The target is 50S ribosomal protein L17 from Candidatus Tremblaya phenacola.

Target sequence: MKHSLSLKKLNRKTSHRLSLFKNLTHSLITRERIYICFVKAKSLRKVIEPIITHSKKKTVANIRTVMEQLNNESCVRKVFNILGPRYLQTKGGYIHIIKSHIRKGDKAVVSMVELI

Starting binder sequence: NEDEVEVPEDMTFAEALALKEEQIAEGNLTGAGRVMLIAALNTPSDEEMSEAFRIAREVMPVIDAEEEEEEEEEQ

In silico complex, binder last:
Amino acid sequence: MKHSLSLKKLNRKTSHRLSLFKNLTHSLITRERIYICFVKAKSLRKVIEPIITHSKKKTVANIRTVMEQLNNESCVRKVFNILGPRYLQTKGGYIHIIKSHIRKGDKAVVSMVELI
Amino acid sequence: NEDEVEVPEDMTFAEALALKEEQIAEGNLTGAGRVMLIAALNTPSDEEMSEAFRIAREVMPVIDAEEEEEEEEEQ
Repeated sequence: MKHSLSLKKLNRKTSHRLSLFKNLTHSLITRERIYICFVKAKSLRKVIEPIITHSKKKTVANIRTVMEQLNNESCVRKVFNILGPRYLQTKGGYIHIIKSHIRKGDKAVVSMVELI
Repeated sequence: NEDEVEVPEDMTFAEALALKEEQIAEGNLTGAGRVMLIAALNTPSDEEMSEAFRIAREVMPVIDAEEEEEEEEEQ
């Protein structure tokens, strides 16, 4: 029997998800194109898109939020100086996820995740 | 309040430190924090970037405590 109460912890799970995907997020911000499995790519999109949205306006609140989520000063700087202005006119959808190939060993669908 | 402090994007780190001190002298600790955050984003030096982020963190926790006592003295 499921306790529907687990829905009340969504905010906590979002913060925990950011911690689990921190390294992937740094790689995407730095390299702007990475190859990861499709399931992780969909989750990474949910992490990176709020970060880019916050980077569009250099307010104290937005900068502090992104600093806490990335915990990497160089990434914060790139996000606010390069990605935010780049996507200022875009209301969402800052990344492409393109299925690339199927890895023979484990048959995972490998996707290219790229900033548009 | 913090959004009202204008920080030129071409401000040097030394100029940002001076503006931060002016904001502190005026009692605008939130503005001082904003000055340092903007400086951190704009400085070409990684060392200055790290220093500016550190200063901003030090200033803003004091602001948070001060805001808890924000019961207008004018009452």

Every structure and change in binding described here is a prediction, not a measurement.

Problem: In which direction do glutamate 2 to methionine, glutamate 9 to aspartate, leucine 41 to glutamine and aspartate 64 to glutamine together push the starting binder's predicted binding?

Solution: Far downward, so the starting design stays. The candidate has no reliable placement on the target. Beforehand, the binder's Glu2 rests on the target's Val60, and its Leu41, in helix 2, nestles against the target's Lys58, Ile63 and Phe80. The other replaced residues make no lasting contact. Polar glutamine plausibly suits Leu41's greasy surroundings poorly, though no replacement is tested alone.

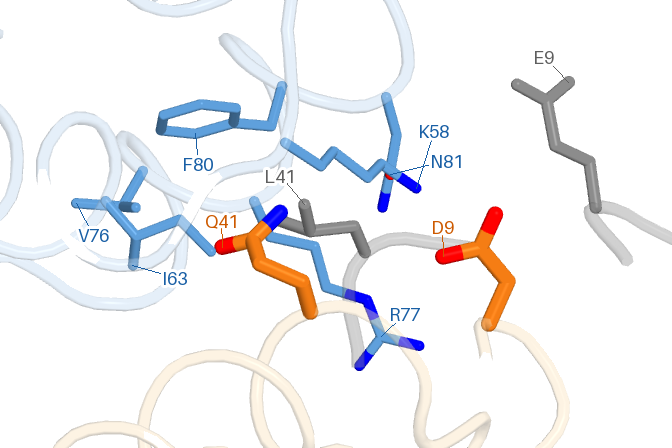
Leucine 41 to glutamine and glutamate 9 to aspartate, with old side chains gray, new ones orange, and target residues including Lys58, Ile63 and Phe80 blue. Only one of the repeated predictions is pictured each time, with dashes for its possible hydrogen bonds; only those that persist from model to model count as bonds in the text.

Problem: Would a candidate with aspartate 64 to histidine be expected to outcompete the best design so far?

Solution: Plausibly not; they look evenly matched, and the starting design stays. Neither side chain at this helix 3 position keeps hold of the target, so the negative charge seems dispensable at this stage.

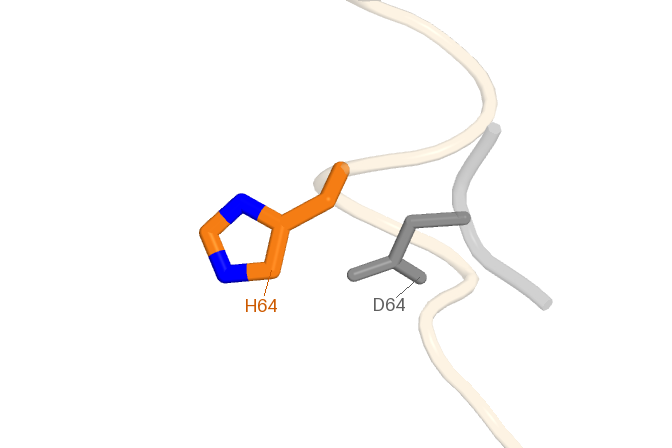
Aspartate 64 to histidine, with no target residue near enough to draw.

Problem: Should alanine 40 to tryptophan make predicted binding worse than in the best design so far?

Solution: Yes, far worse, and it is dropped. The binder's Ala40, in helix 2, only grazes the target's Arg77, while the tryptophan candidate finds no convincing binding position. There is probably too little room for so large a ring.

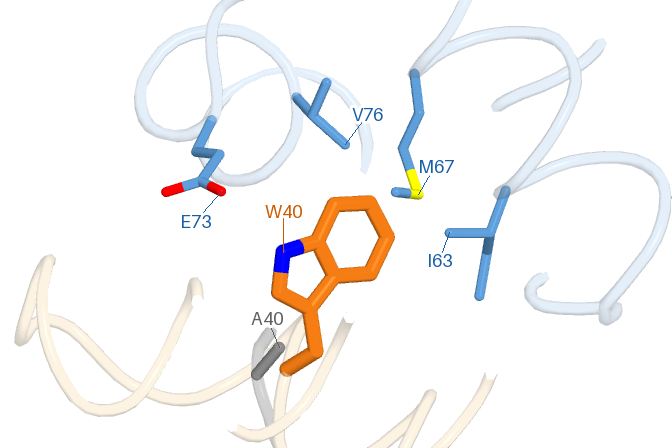
Alanine 40 to tryptophan, overlaid on the earlier complex beside the target's Ile63, Met67, Glu73 and Val76.

Problem: Which way do arginine 34 to lysine and alanine 40 to phenylalanine move predicted binding?

Solution: Downward, so neither is kept. The binder's Lys34 lies against the target's Val60, as arginine did, and its Phe40 reaches the target's Glu73, Val76 and Arg77. However, the binder shifts, gaining a salt bridge from its Glu9 to the target's Lys58 but losing the one from its Asp46 to the target's Arg77. Bulk at position 40 again seems disruptive, although the lysine may contribute.

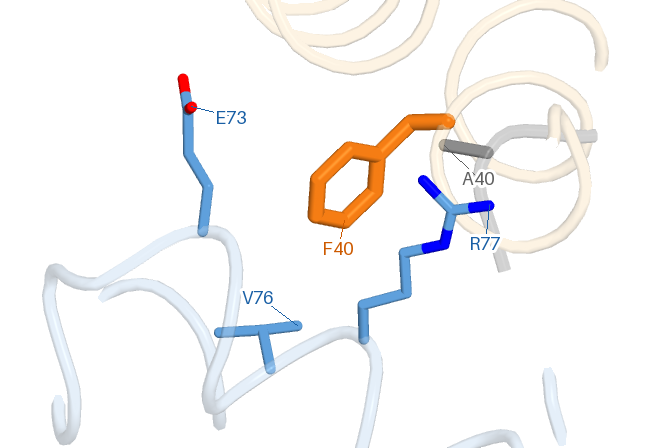
Alanine 40 to phenylalanine, with the target's Glu73, Val76 and Arg77.

Problem: Would arginine 34 to tyrosine with serine 50 to histidine let a candidate outcompete the best design so far?

Solution: Yes, it is predicted to, and both replacements are carried forward. The binder's Tyr34 still covers the target's Val60, now with a ring suited to a nonpolar partner. In helix 3, His50 preserves serine's hydrogen bond to the target's Glu73 and also presses against that residue. The binder's Phe53 gains contact with the target's Val76. Either replacement, or both, could supply the benefit.

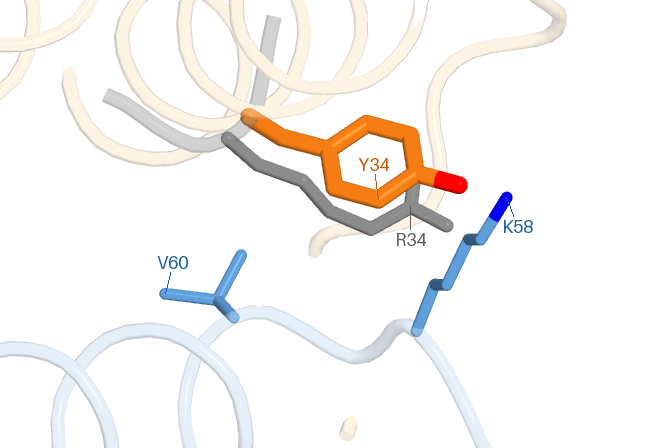
Arginine 34 to tyrosine, with the target's Lys58 and Val60.

Problem: Should a candidate with alanine 40 to tryptophan, threonine 43 to tyrosine, phenylalanine 53 to tyrosine and glutamate 68 to tyrosine bind worse than the best design so far?

Solution: Yes, far worse by prediction, and all are discarded. No dependable complex emerges. Previously, the binder's loop residue Thr43 makes a backbone hydrogen bond to the target's Arg77, its Phe53 sits against the target's Met67, Glu73 and Val76, and its Glu68 has no steady partner. Trp40 has already caused a similar loss alone, so this says little about the tyrosines.

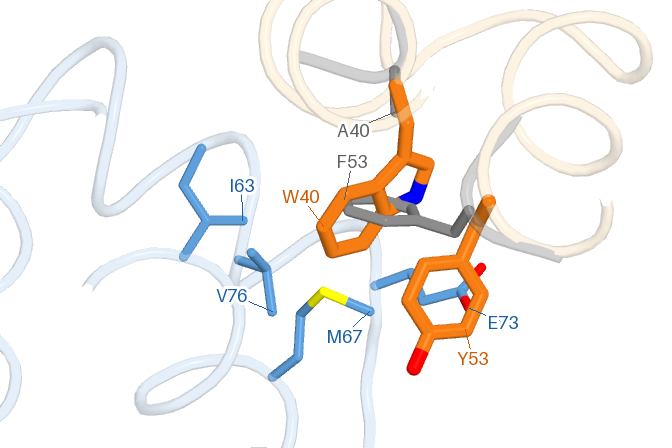
Phenylalanine 53 to tyrosine and alanine 40 to tryptophan, overlaid on the earlier complex beside the target's Ile63, Met67, Glu73 and Val76.

Problem: In which direction do aspartate 46 to asparagine and phenylalanine 53 to serine push predicted binding?

Solution: Steeply downward, and neither is retained. The candidate cannot be placed with confidence. Both positions are in the binder's helix 3, where asparagine lacks the charge that pairs Asp46 with the target's Arg77, and serine is too small to cover the target's Met67 and Val76 as Phe53 does. Either loss could explain the result.

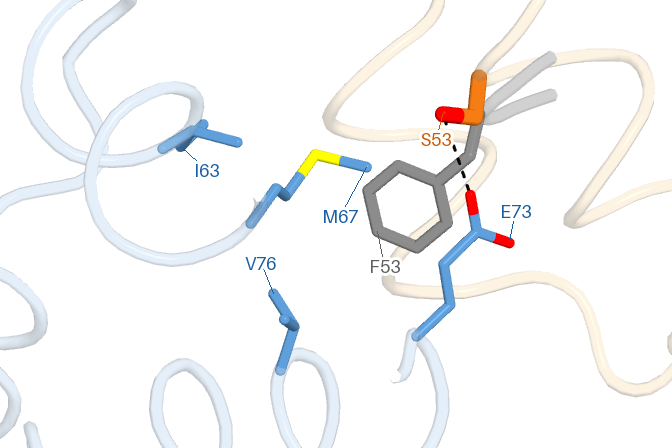
Phenylalanine 53 to serine, with the target's Ile63, Met67, Glu73 and Val76.

Problem: Is a candidate with phenylalanine 13 to leucine predicted to outcompete the best design so far?

Solution: Plausibly not; the two look level, and phenylalanine stays. This position in the binder's helix 1 has no lasting contact with the target either way, which probably explains why another hydrophobic residue serves equally well.

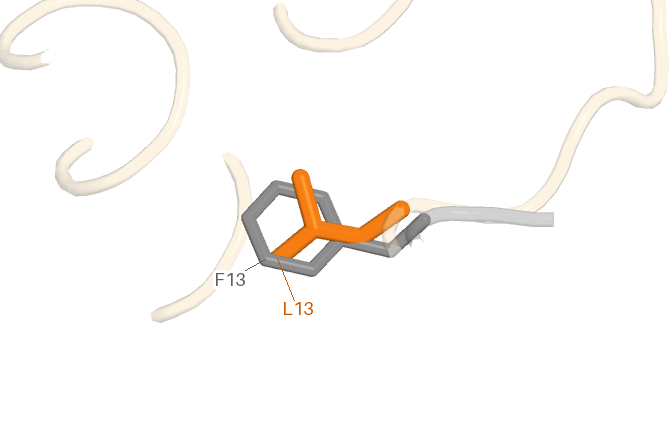
Phenylalanine 13 to leucine, with no target residue within drawing range.

Problem: Should proline 44 to lysine weaken binding relative to the best design so far?

Solution: No, predicted binding is about the same, and proline stays. Both residues merely brush the target's Arg77 from a binder loop, suggesting a tolerant position. The binder's Met60 loses contact with the target's Val60 at no evident cost.

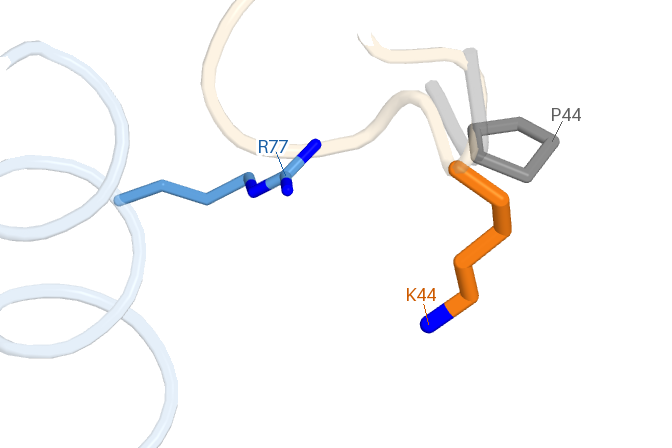
Proline 44 to lysine, with the target's Arg77.

Problem: Where do phenylalanine 13 to leucine, isoleucine 38 to methionine, proline 44 to lysine and isoleucine 63 to leucine take predicted binding?

Solution: Upward, and all four are carried forward. The binder's Leu13 still has no steady partner, and its Lys44 still just skims the target's Arg77. In helix 2, flexible Met38 lies along the target's Lys58, as isoleucine did. In helix 3, Leu63 makes a new contact with the target's Arg64, and elsewhere the binder's Glu2 regains the target's Val60. Because Leu13 and Lys44 each changed little alone, Met38 and Leu63 are the likelier contributors, perhaps by fitting the hydrocarbon stems of those charged target residues.

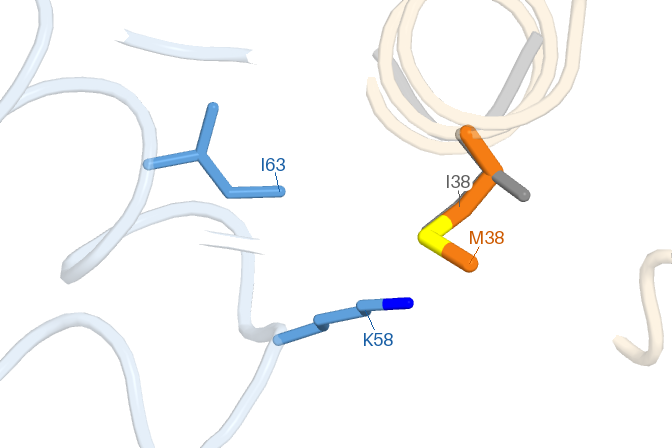
Isoleucine 38 to methionine, with the target's Lys58 and Ile63.

Problem: Would leucine 41 to phenylalanine give a candidate that outcompetes the best design so far?

Solution: No, it is predicted to lose, so leucine stays. The ring retains leucine's contacts with the target's Lys58, Ile63, Arg77 and Phe80, keeps the backbone hydrogen bond to Asn81, and adds Val76. But the binder moves, its Leu37 leaving the target's Val60 while its Thr30 arrives there. Considering the earlier glutamine candidate too, this site seems to prefer a nonpolar side chain of moderate size.

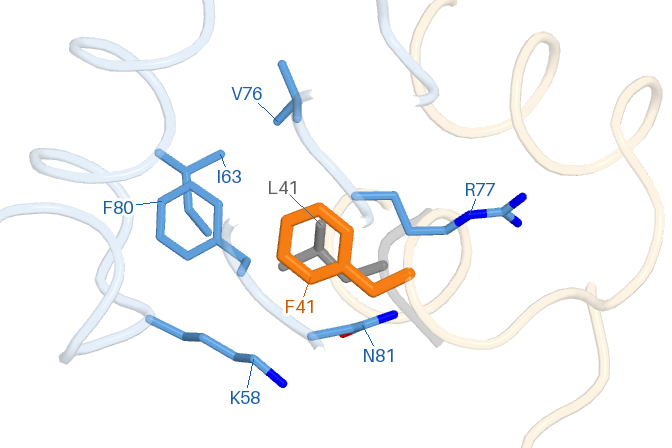
Leucine 41 to phenylalanine, with the target's Lys58, Ile63, Val76, Arg77, Phe80 and Asn81.

Problem: Should a candidate with glutamate 2 to asparagine, leucine 37 to aspartate, methionine 60 to leucine and aspartate 64 to glutamate bind worse than the best design so far?

Solution: Yes, it is expected to be far worse, and none is kept. Its position on the target is uncertain. Beforehand, the binder's Glu2 touches the target's Val60, its Met60 leans on the target's Arg64, and its Asp64 now forms a salt bridge with that arginine. The binder's Leu37, in helix 2, covers the target's Val60 and Ile63. Putting a charge on that hydrophobic patch is the likeliest problem, though it is not isolated.

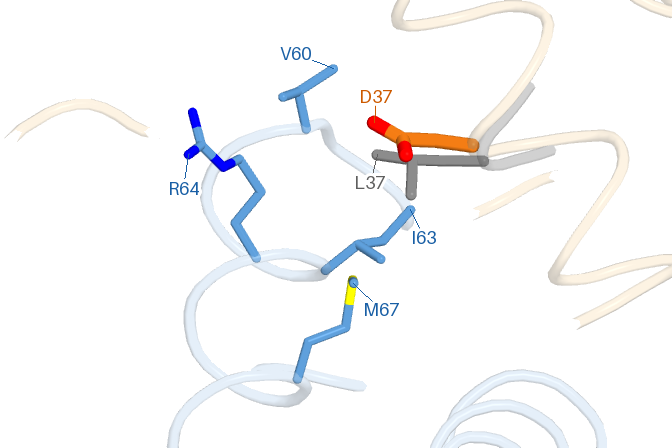
Leucine 37 to aspartate, overlaid on the earlier complex beside the target's Val60, Ile63, Arg64 and Met67.

Problem: In which direction does glycine 33 to alanine push predicted binding?

Solution: Upward, and alanine is carried forward. The binder's Gly33 has no steady target contact, whereas Ala33 lightly touches the target's Val60 and the binder settles differently. The methyl group may improve the fit, and alanine's greater preference for helices may steady helix 2.

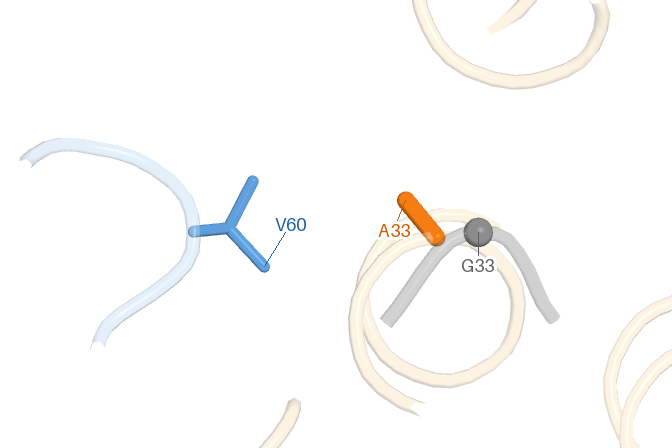
Glycine 33 to alanine, with the target's Val60.

Problem: Would a candidate with glutamate 66 to glutamine outcompete the best design so far?

Solution: Yes, plausibly it would by prediction, and glutamine is kept. Neither residue at this helix 3 position holds a target contact, so the contacts do not explain the gain. Removing a charge might ease repulsion in the binder's acidic tail, but that is speculation.

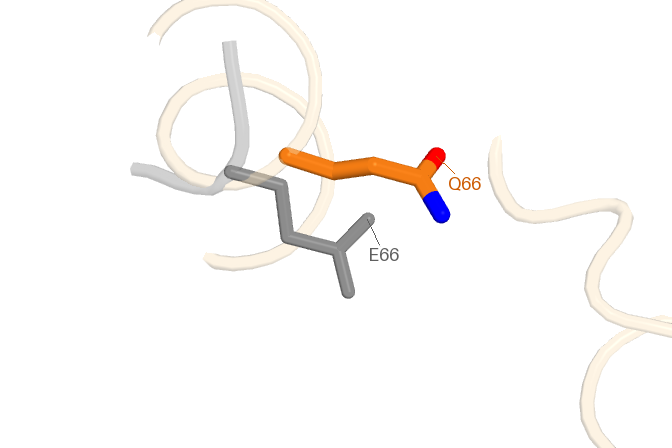
Glutamate 66 to glutamine, with no target residue close enough to show.

Problem: Should serine 45 to aspartate with alanine 52 to serine bind worse than the best design so far?

Solution: No, about the same is predicted, and neither is adopted. In the binder's loop, Asp45 only grazes the target's Arg77, as serine did, forming no salt bridge despite its opposite charge. Position 52 in helix 3 stays without a steady partner. A new contact between the binder's Thr30 and the target's Val60 brings no evident benefit.

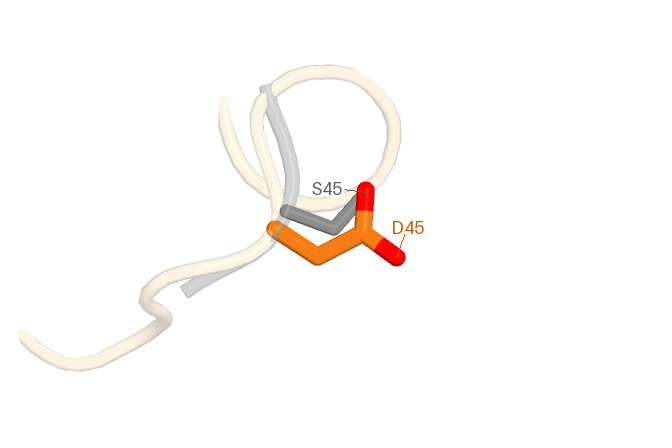
Serine 45 to aspartate, with no target residue near enough to appear.

Problem: Which way do glutamate 2 to histidine, tyrosine 34 to methionine, leucine 37 to phenylalanine and serine 45 to methionine push predicted binding?

Solution: Far downward, and all are dropped. The binder's Glu2 by now rests on the target's Thr59 and Val60 and hydrogen bonds to Val60's backbone, all of which His2 loses. Met34 spreads from the target's Val60 to Lys58 and Thr59, Phe37 keeps leucine's contacts with the target's Val60, Ile63 and Met67, and Met45 remains marginal. The binder's Leu41 also loses the target's Ile63, and its Met60 loses the target's Met67. The lost hydrogen bond or crowding by the ring could be responsible.

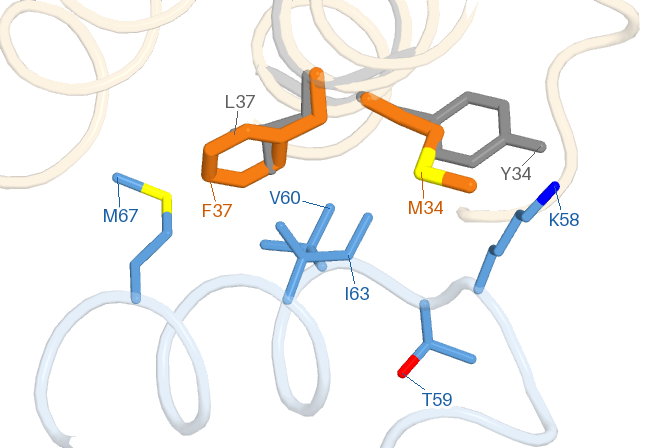
Leucine 37 to phenylalanine and tyrosine 34 to methionine, with the target's Lys58, Thr59, Val60, Ile63 and Met67.

The best design overall is the candidate that introduced Gln66, which also carries Leu13, Ala33, Tyr34, Met38, Lys44, His50 and Leu63. It is predicted to bind far better than the starting design, with a confidently modelled interface.

Final binder sequence: NEDEVEVPEDMTLAEALALKEEQIAEGNLTGAAYVMLMAALNTKSDEEMHEAFRIAREVMPVLDAQEEEEEEEEQ

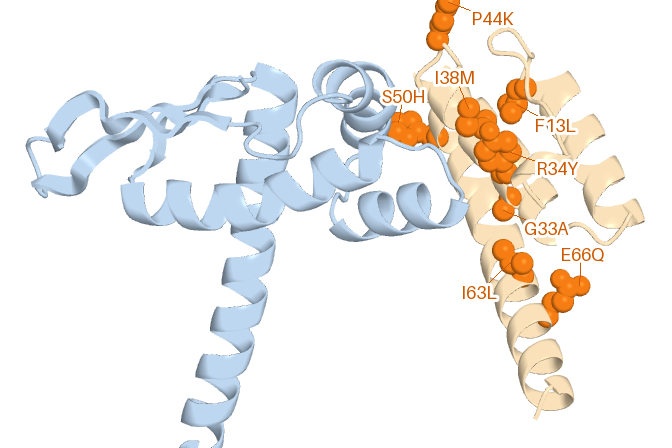
The final complex, with the target pale blue, the binder pale orange, and side chains that differ from the start as orange spheres.

The predictions favor a binder that covers the target's Val60, Ile63, Met67, Val76 and Phe80 with well-fitted nonpolar side chains. In the binder, that means leucines at 37 and 41 and phenylalanine at 53, supported by Ala33, Tyr34, Met49 and Met60, with Met38 along the target's Lys58.

Around this core, the favored design pairs its Asp46 with the target's Arg77, its Asp64 with Arg64, and its His50 and Arg57 with Glu73. Its Glu2 hydrogen bonds to the backbone of the target's Val60. Many of these roles are inferred from the modelled contacts or grouped replacements, whereas the predicted gains from Ala33 and Gln66 are seen individually.

The predictions argue against large rings at binder positions 40 and 41 and, less directly, against polar or charged residues at 37, 41 and 53. Extra contacts appear to be no advantage when they disturb the fit of the rest of the interface.